# Nanobody design against an Aspergillus GXWXG domain-containing protein

Target sequence (possibly a single domain of the protein): MAGPEEQFIQLTKATGLVPESTVENVYNQLKPVPPSFLIGKWDGGDIDTGHIGHKLLKDMKWAGKDFRSVDDGDPIMVYDAEGNRVWREDWGHCSLREMVYRGVTSTAMIYDQKPIFDHFRYVTDNMVAGAMDTPKLFGTKGTYYFYLTRRSSSSL

Starting nanobody, numbered sequentially along the chain: QVQLQESGGGLVQPGGSLTLSCAASGYTVFIYAMGWFRQAPGKENEGVAAIRWSSGRTTYADSVKGRFTISRDNAKDTVYLRMNSLKPEDTAIYYCASSFNPNLLDSDNLYWGQGTQVTVSS

Predicted structure:
Amino acid sequence: MAGPEEQFIQLTKATGLVPESTVENVYNQLKPVPPSFLIGKWDGGDIDTGHIGHKLLKDMKWAGKDFRSVDDGDPIMVYDAEGNRVWREDWGHCSLREMVYRGVTSTAMIYDQKPIFDHFRYVTDNMVAGAMDTPKLFGTKGTYYFYLTRRSSSSL
Amino acid sequence: QVQLQESGGGLVQPGGSLTLSCAASGYTVFIYAMGWFRQAPGKENEGVAAIRWSSGRTTYADSVKGRFTISRDNAKDTVYLRMNSLKPEDTAIYYCASSFNPNLLDSDNLYWGQGTQVTVSS
């Protein structure tokens, strides 16, 4: 039986809708990560469960997140019309802190300017799973699940 | 989804004035910019004016500069287009649009209102 990390990777490769409960079950089994694990630059992706967040982040041209330190990061990097990876300044900066989420203490990213917490779990040394926790923005529409993959090419 | 509701269109004489409004609702925290487009009969859709959501920076088509003013009410998530010195060639359906990204002219990723008719004739 494949472990939850391999199961999560397979969910990221699905070509159609994935039931949100399937993603939730796998995510809840993933191990925590400390804040220092997140330092670096990350490419973003998601798992399409039919959650409205899939379209919203796609329409933003969301590219990923950059963390310079636990006190300073850029939660929303986007692609501009020329394909350059740029910071979306009106979403501000962020910090990383340990937080209990669904009974597990792991790293959360806290937006400086938005009522949103992103909760991370371990997948590989180069990949984390994320759950967007924002009752004020999404209410009862479920959880948006995403992932970050460590950028392996150039330092920016 | 973001929903856009236009109002304020109508019939006006040449040289007259009209103010259009567009109220945004749903996920408005994601809006990067809003603007107005128009389509006259038999013409392609053209951009008229746009405003950056956070900074308030504006842009205008050359054909409307000095006559039209776009503005935003932050508390109501609403943009306005004040149209002065109206000409018959301003007759069109005016569409409100919003964008979640810096490319304001990428029509495939714009959210659109239903449109409001402006007719300039004597």

All structures and binding outcomes here were predicted computationally, and none was measured experimentally.

## CDR1 and CDR3 around target Arg88 and Met60

Round 1 tried I31V in CDR1, where the backbone of Ile31 hydrogen-bonded to target Arg88. With I31V, the binder was expected to bind about as tightly, and the starting design remained the incumbent. Valine kept the bond and, being similarly branched, probably supported the loop equally well.

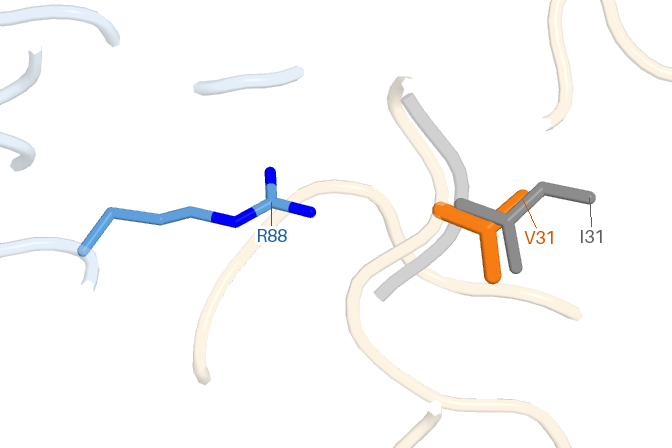
I31V beside target Arg88, with the old side chain gray, the new one orange and target residues blue. Here and below, any dashes link polar atoms that lie close in one sampled model; only those that persist from model to model count as bonds in the text.

Round 2 paired I31F, at the same position, with N101Q in CDR3. Asn101 hydrogen-bonded to the backbone of target Asp59 and lay against Met60 and Lys61. For this variant, we expected weaker binding than the incumbent's. It could not be placed reliably on the target, so either larger side chain might have been responsible.

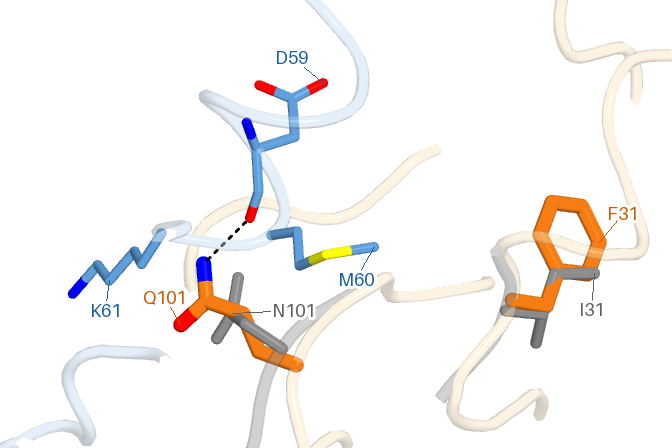
N101Q and I31F, with target Asp59, Met60 and Lys61.

Round 3 combined F30L and F100L. Phe30 rested on target Leu56, Met60 and Trp91, and Phe100 on target Leu56, Asp59 and Met60; both backbones bonded to Arg88. Predicted affinity after these substitutions stood below the incumbent's. The binding mode was uncertain, but removing both rings may have left this greasy patch underfilled.

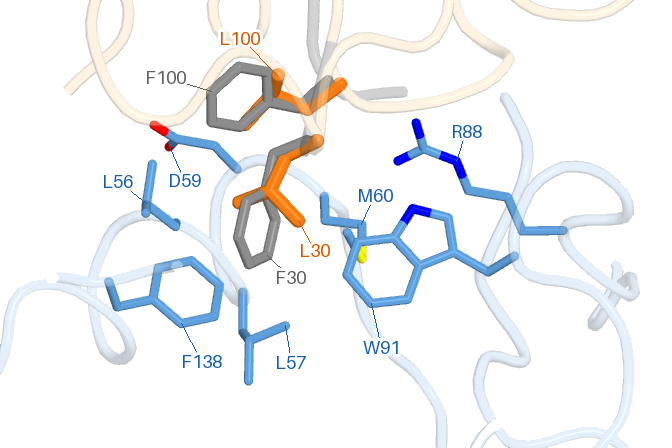
F30L and F100L, with target Leu56, Met60, Arg88, Trp91 and neighbors.

## The CDR1 flank and the CDR3 rim

Round 4 introduced Y27H, replacing a tyrosine that touched target Ile52, Leu56 and Phe138. The predicted effect on affinity was beneficial, and the variant became the incumbent. The smaller, more polar histidine retained only Leu56, so the contacts did not explain the gain.

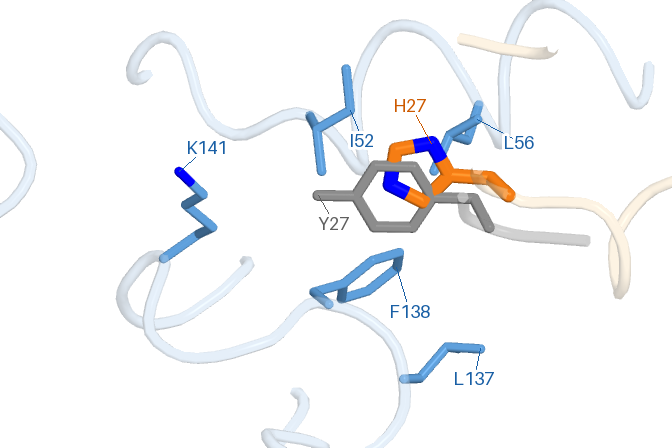
Y27H, with target Ile52, Leu56, Leu137, Phe138 and Lys141.

Round 5 combined V29W with F100L. Val29 touched target Trp91, Lys114 and Leu137, while Phe100 still lay on target Leu56, Asp59 and Met60. The variant was predicted to bind more tightly than the incumbent, and both substitutions were carried forward alongside Y27H. Trp29 covered target Lys114, Pro115 and Leu137 and made a backbone hydrogen bond to Trp91. Leu100 lost Leu56 but kept its other contacts. The broad indole plausibly added buried surface, although neither substitution was tested alone.

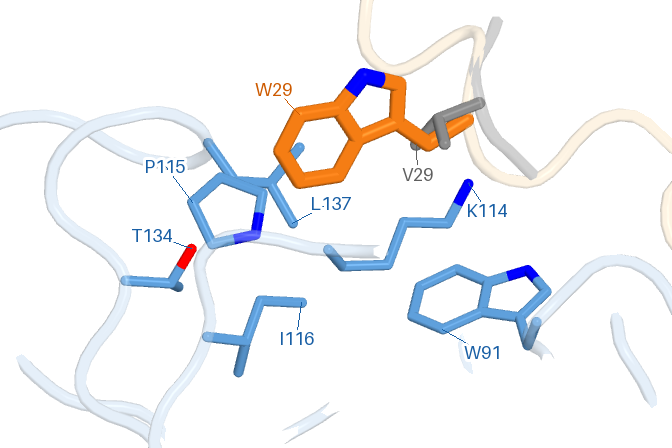
V29W, with target Trp91, Lys114, Pro115, Leu137 and neighbors.

Round 6 tried N103D, where Asn103 touched target Ala81. With N103D, the binder was expected to bind about as tightly, and the incumbent stayed. Aspartate kept the contact, suggesting that this peripheral position tolerated a negative charge without profiting from it.

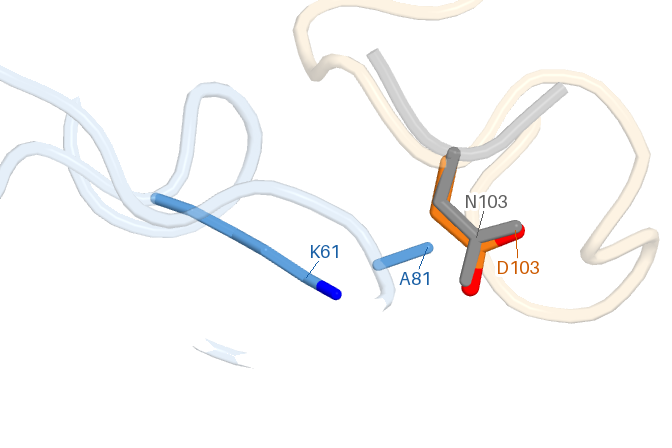
N103D, with target Lys61 and Ala81.

## The patch around target Leu56, Met60 and Trp91

Round 7 made the substitution F30E. In the incumbent, Phe30 nestled among target Leu56, Leu57, Met60, Trp91 and Leu137, its backbone bonded to Arg88. For the F30E variant, we expected much weaker binding. No dependable complex emerged, consistent with the cost of burying a carboxylate among nonpolar side chains.

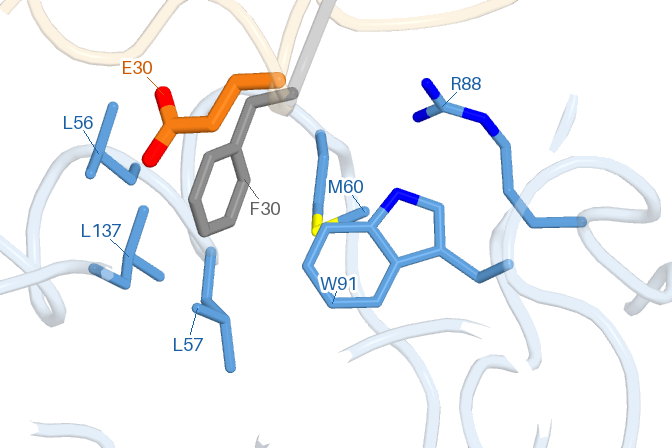
F30E laid onto the earlier design's pose, with target Leu56, Leu57, Met60, Trp91 and neighbors.

Round 8 combined F30S, in that same pocket, with Y32F, where Tyr32 leaned on target Arg88. Predicted affinity after the pair stood far below the incumbent's. The variant's placement was unresolved. Serine would leave the pocket largely empty, but loss of the Tyr32 hydroxyl could also have mattered.

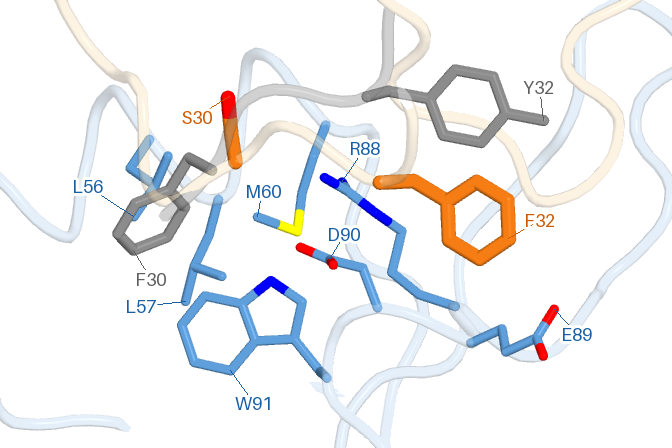
F30S and Y32F, with target Leu56, Met60, Arg88, Trp91 and neighbors.

Round 9 tested L100G. Leu100 contacted target Asp59 and Met60 and bonded to Arg88 through its backbone. The predicted effect on affinity was strongly detrimental. Glycine kept the hydrogen bond but lost the packing, suggesting that the position needed a side chain against the target's helix. Added loop flexibility may also have hurt.

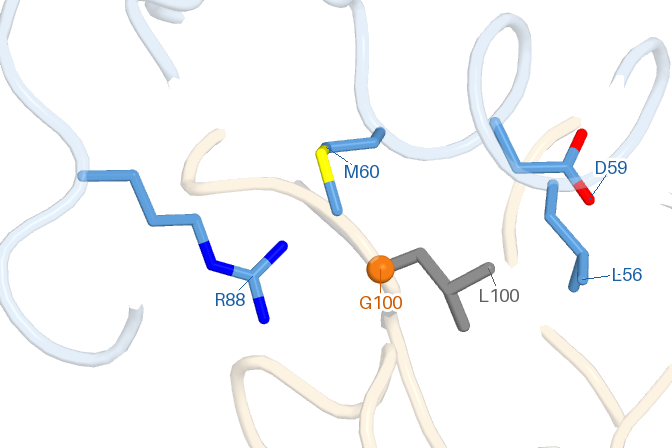
L100G, with target Leu56, Asp59, Met60 and Arg88.

Round 10 tried F30Y, adding a hydroxyl to the ring in the target's hydrophobic pocket. The variant was predicted to bind far less tightly than the incumbent. Tyr30 retained target Leu56, Met60, Trp91 and the Arg88 bond but lost Leu57 and Leu137. The pocket seemed too snug or too nonpolar for the hydroxyl.

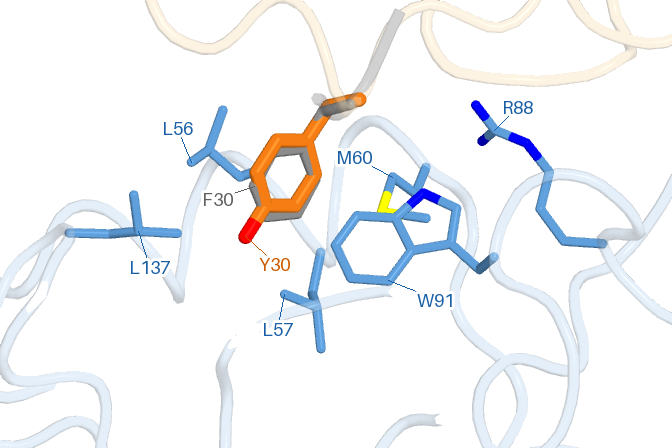
F30Y, with target Leu56, Leu57, Met60, Trp91, Leu137 and Arg88.

Round 11 paired L100Y and N101R. Leu100 lay on target Asp59 and Met60, and Asn101 touched Met60 and Lys61 while bonding to the Asp59 backbone. With both substitutions, the binder was expected to bind much less tightly. The hydrogen bonds survived and Tyr100 reached target Leu56, but Arg101 sat close to the like-charged target Lys61. Binder Gln1 also lost its packing on Ile52, and binder Tyr111 its packing on Asp59. Repulsion was a plausible cause, though the tyrosine could not be excluded.

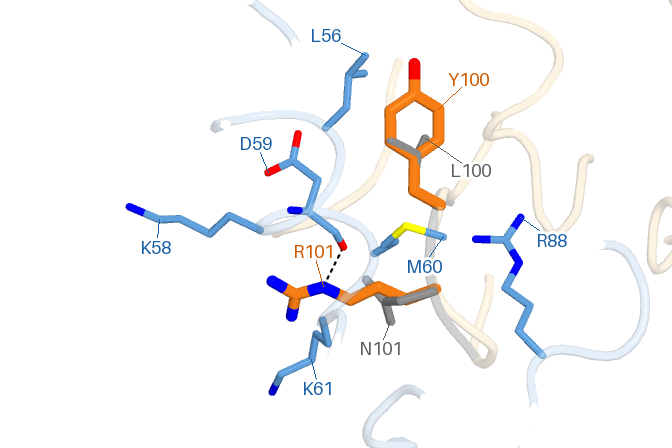
L100Y and N101R, with target Asp59, Met60, Lys61 and neighbors.

## CDR1 and its neighbors, from target Trp91 to Phe138

Round 12 combined F30E and Y32E, replacing the pocket phenylalanine and the tyrosine against target Arg88. For this variant, we expected far weaker binding than the incumbent's. It had no reliable binding mode. Glu32 could in principle pair with the arginine, but it did not rescue F30E, which had already fared badly alone.

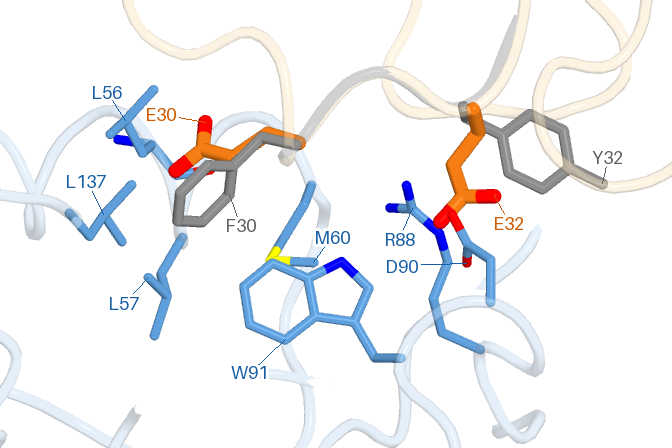
F30E and Y32E laid onto the earlier design's pose, with target Leu56, Met60, Arg88, Trp91 and neighbors.

Round 13 tested I31A, where Ile31 met the target only through its backbone bond to Arg88. Predicted affinity after I31A stood far below the incumbent's. That bond persisted, but contacts shifted elsewhere. Binder Trp29 gained a backbone hydrogen bond to target Lys114, and binder Asn101 gained bonds to the backbones of Met60 and Tyr79. Meanwhile, binder His27 lost Ile52 and Phe138, which it had come to touch in the incumbent, and binder Gln1 lost Lys55. Since valine had been tolerated, a branched side chain may have helped hold CDR1 in shape.

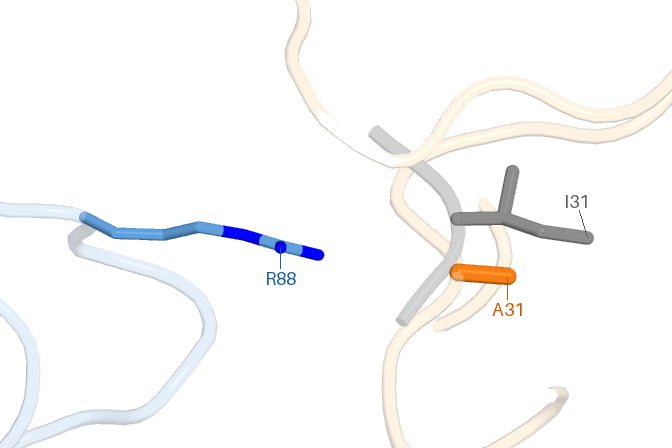
I31A beside target Arg88.

Round 14 tried W29F. Trp29 covered target Lys114, Pro115 and Leu137, with a backbone bond to Trp91. The predicted effect on affinity was detrimental. Phenylalanine touched the same surface but lost the hydrogen bond, suggesting that the larger indole seated the loop better.

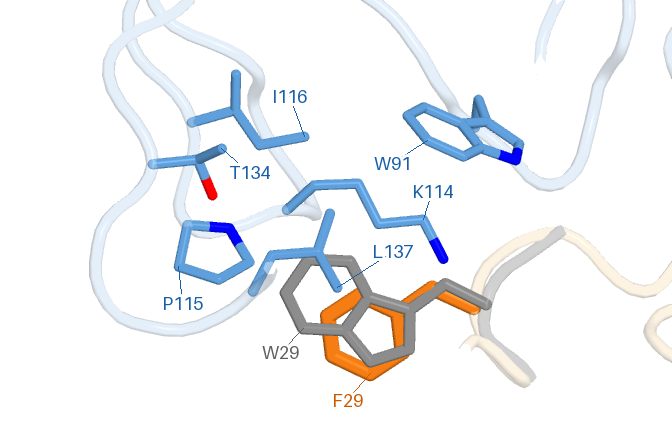
W29F, with target Trp91, Lys114, Pro115, Leu137 and neighbors.

Round 15 paired F30L, in the hydrophobic pocket, with I31V, at the backbone link to target Arg88. The variant was predicted to bind far less tightly than the incumbent. Its position on the target was uncertain. I31V had been neutral in the starting design, making loss of the Phe30 ring the likelier cause.

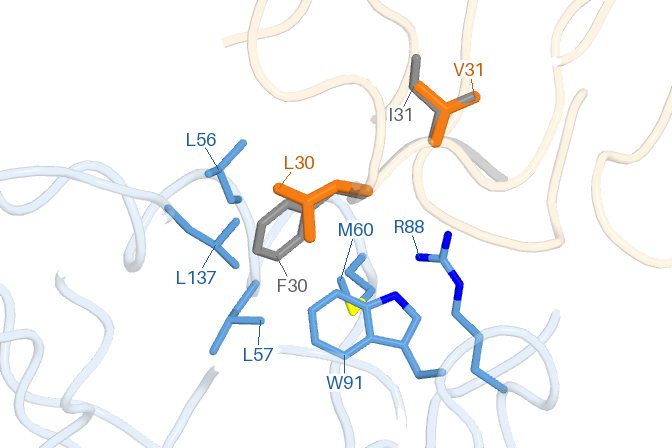
F30L and I31V, with target Leu56, Met60, Arg88, Trp91 and neighbors.

Round 16 put F30I into the same pocket. With F30I, the binder was expected to bind much less tightly. Ile30 kept target Leu56, Met60 and the Arg88 bond but missed Leu57, Trp91 and Leu137. Binder Trp29 gained packing on target Trp91 and Phe138 while leaving Pro115. Hydrophobicity alone was apparently insufficient without the flat ring's reach.

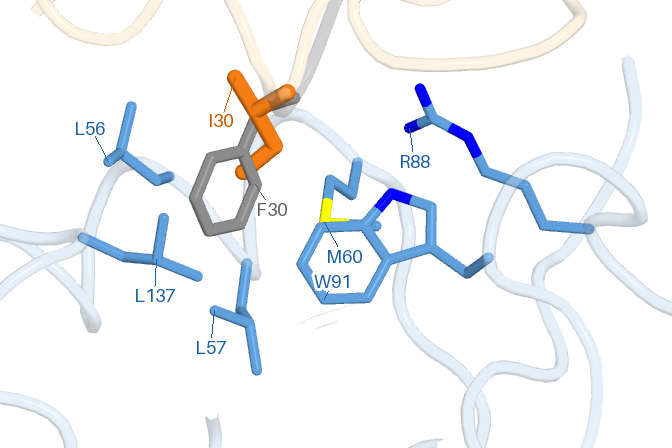
F30I, with target Leu56, Leu57, Met60, Trp91, Leu137 and Arg88.

Round 17 combined F30K, again at the pocket, with S54Y in CDR2, where Ser54 touched target Asp90. For this variant, we expected far weaker binding than the incumbent's. The modelled complex was unreliable. A charged lysine would suit the nonpolar pocket poorly, and the tyrosine's contribution could not be separated.

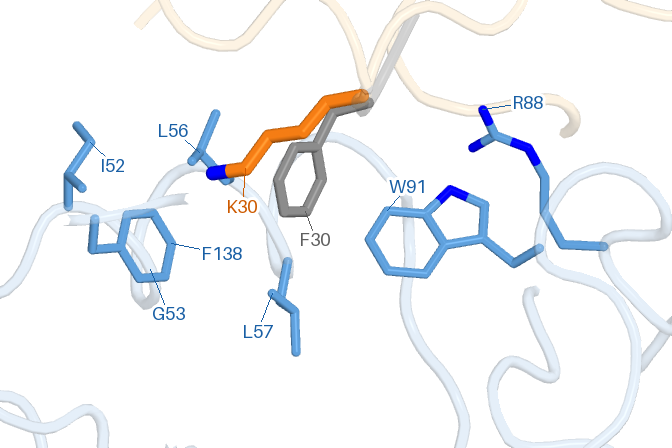
F30K laid onto the earlier design's pose, with target Leu56, Leu57, Trp91, Phe138 and neighbors.

Round 18 paired the reversion H27Y with L104G in CDR3. His27 touched target Ile52, Leu56 and Phe138, whereas Leu104 made no consistent target contact. Predicted affinity after these substitutions stood far above the incumbent's, and both were kept. Tyr27 held the histidine's contacts and added target Leu137, while binder Tyr111 gained packing on target Lys55. Gly104 made no consistent contact either. Tyrosine may have fitted better alongside Trp29, or glycine may have relaxed CDR3. Since histidine had been preferred in round 4, the gain could not be assigned to tyrosine alone.

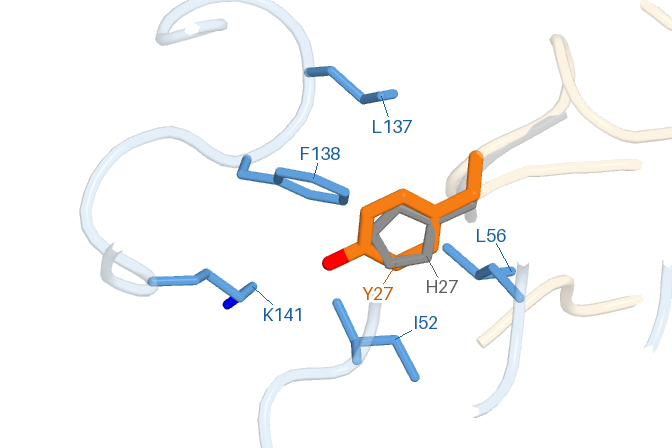
H27Y, with target Ile52, Leu56, Leu137, Phe138 and Lys141.

## The whole interface

The round 18 design was the best overall. It differed from the start by V29W, F100L and L104G, had a confidently modelled interface and was predicted to bind far more tightly.

Final sequence: QVQLQESGGGLVQPGGSLTLSCAASGYTWFIYAMGWFRQAPGKENEGVAAIRWSSGRTTYADSVKGRFTISRDNAKDTVYLRMNSLKPEDTAIYYCASSLNPNGLDSDNLYWGQGTQVTVSS

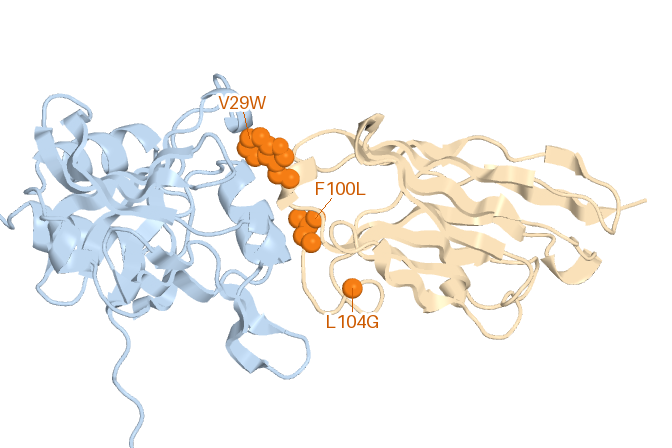
The final complex, with the target pale blue, the binder pale orange and side chains that differ from the start as orange spheres.

The predictions favored phenylalanine at binder position 30, filling the pocket of target Leu56, Leu57, Met60, Trp91 and Leu137. Every variant that replaced it fared worse, even with tyrosine. They also favored tryptophan at 29 against target Lys114, Pro115, Ile116 and Leu137, and a ring at 27 near target Ile52 and Phe138, where the choice between tyrosine and histidine remained unsettled. Isoleucine or valine suited position 31. The backbones of binder residues 30, 31 and 100 all bonded to target Arg88, against which binder Tyr32 rested.

In CDR3, the favored design had leucine at 100 against target Met60, with Asn101 and Tyr111 hydrogen-bonding to target Asp59. Position 103 accepted asparagine or aspartate, and glycine at 104 belonged to the best combination. The predictions argued against charged, polar or aliphatic residues at 30, alanine at 31, glycine at 100 and, more tentatively, a positive charge at 101 beside target Lys61.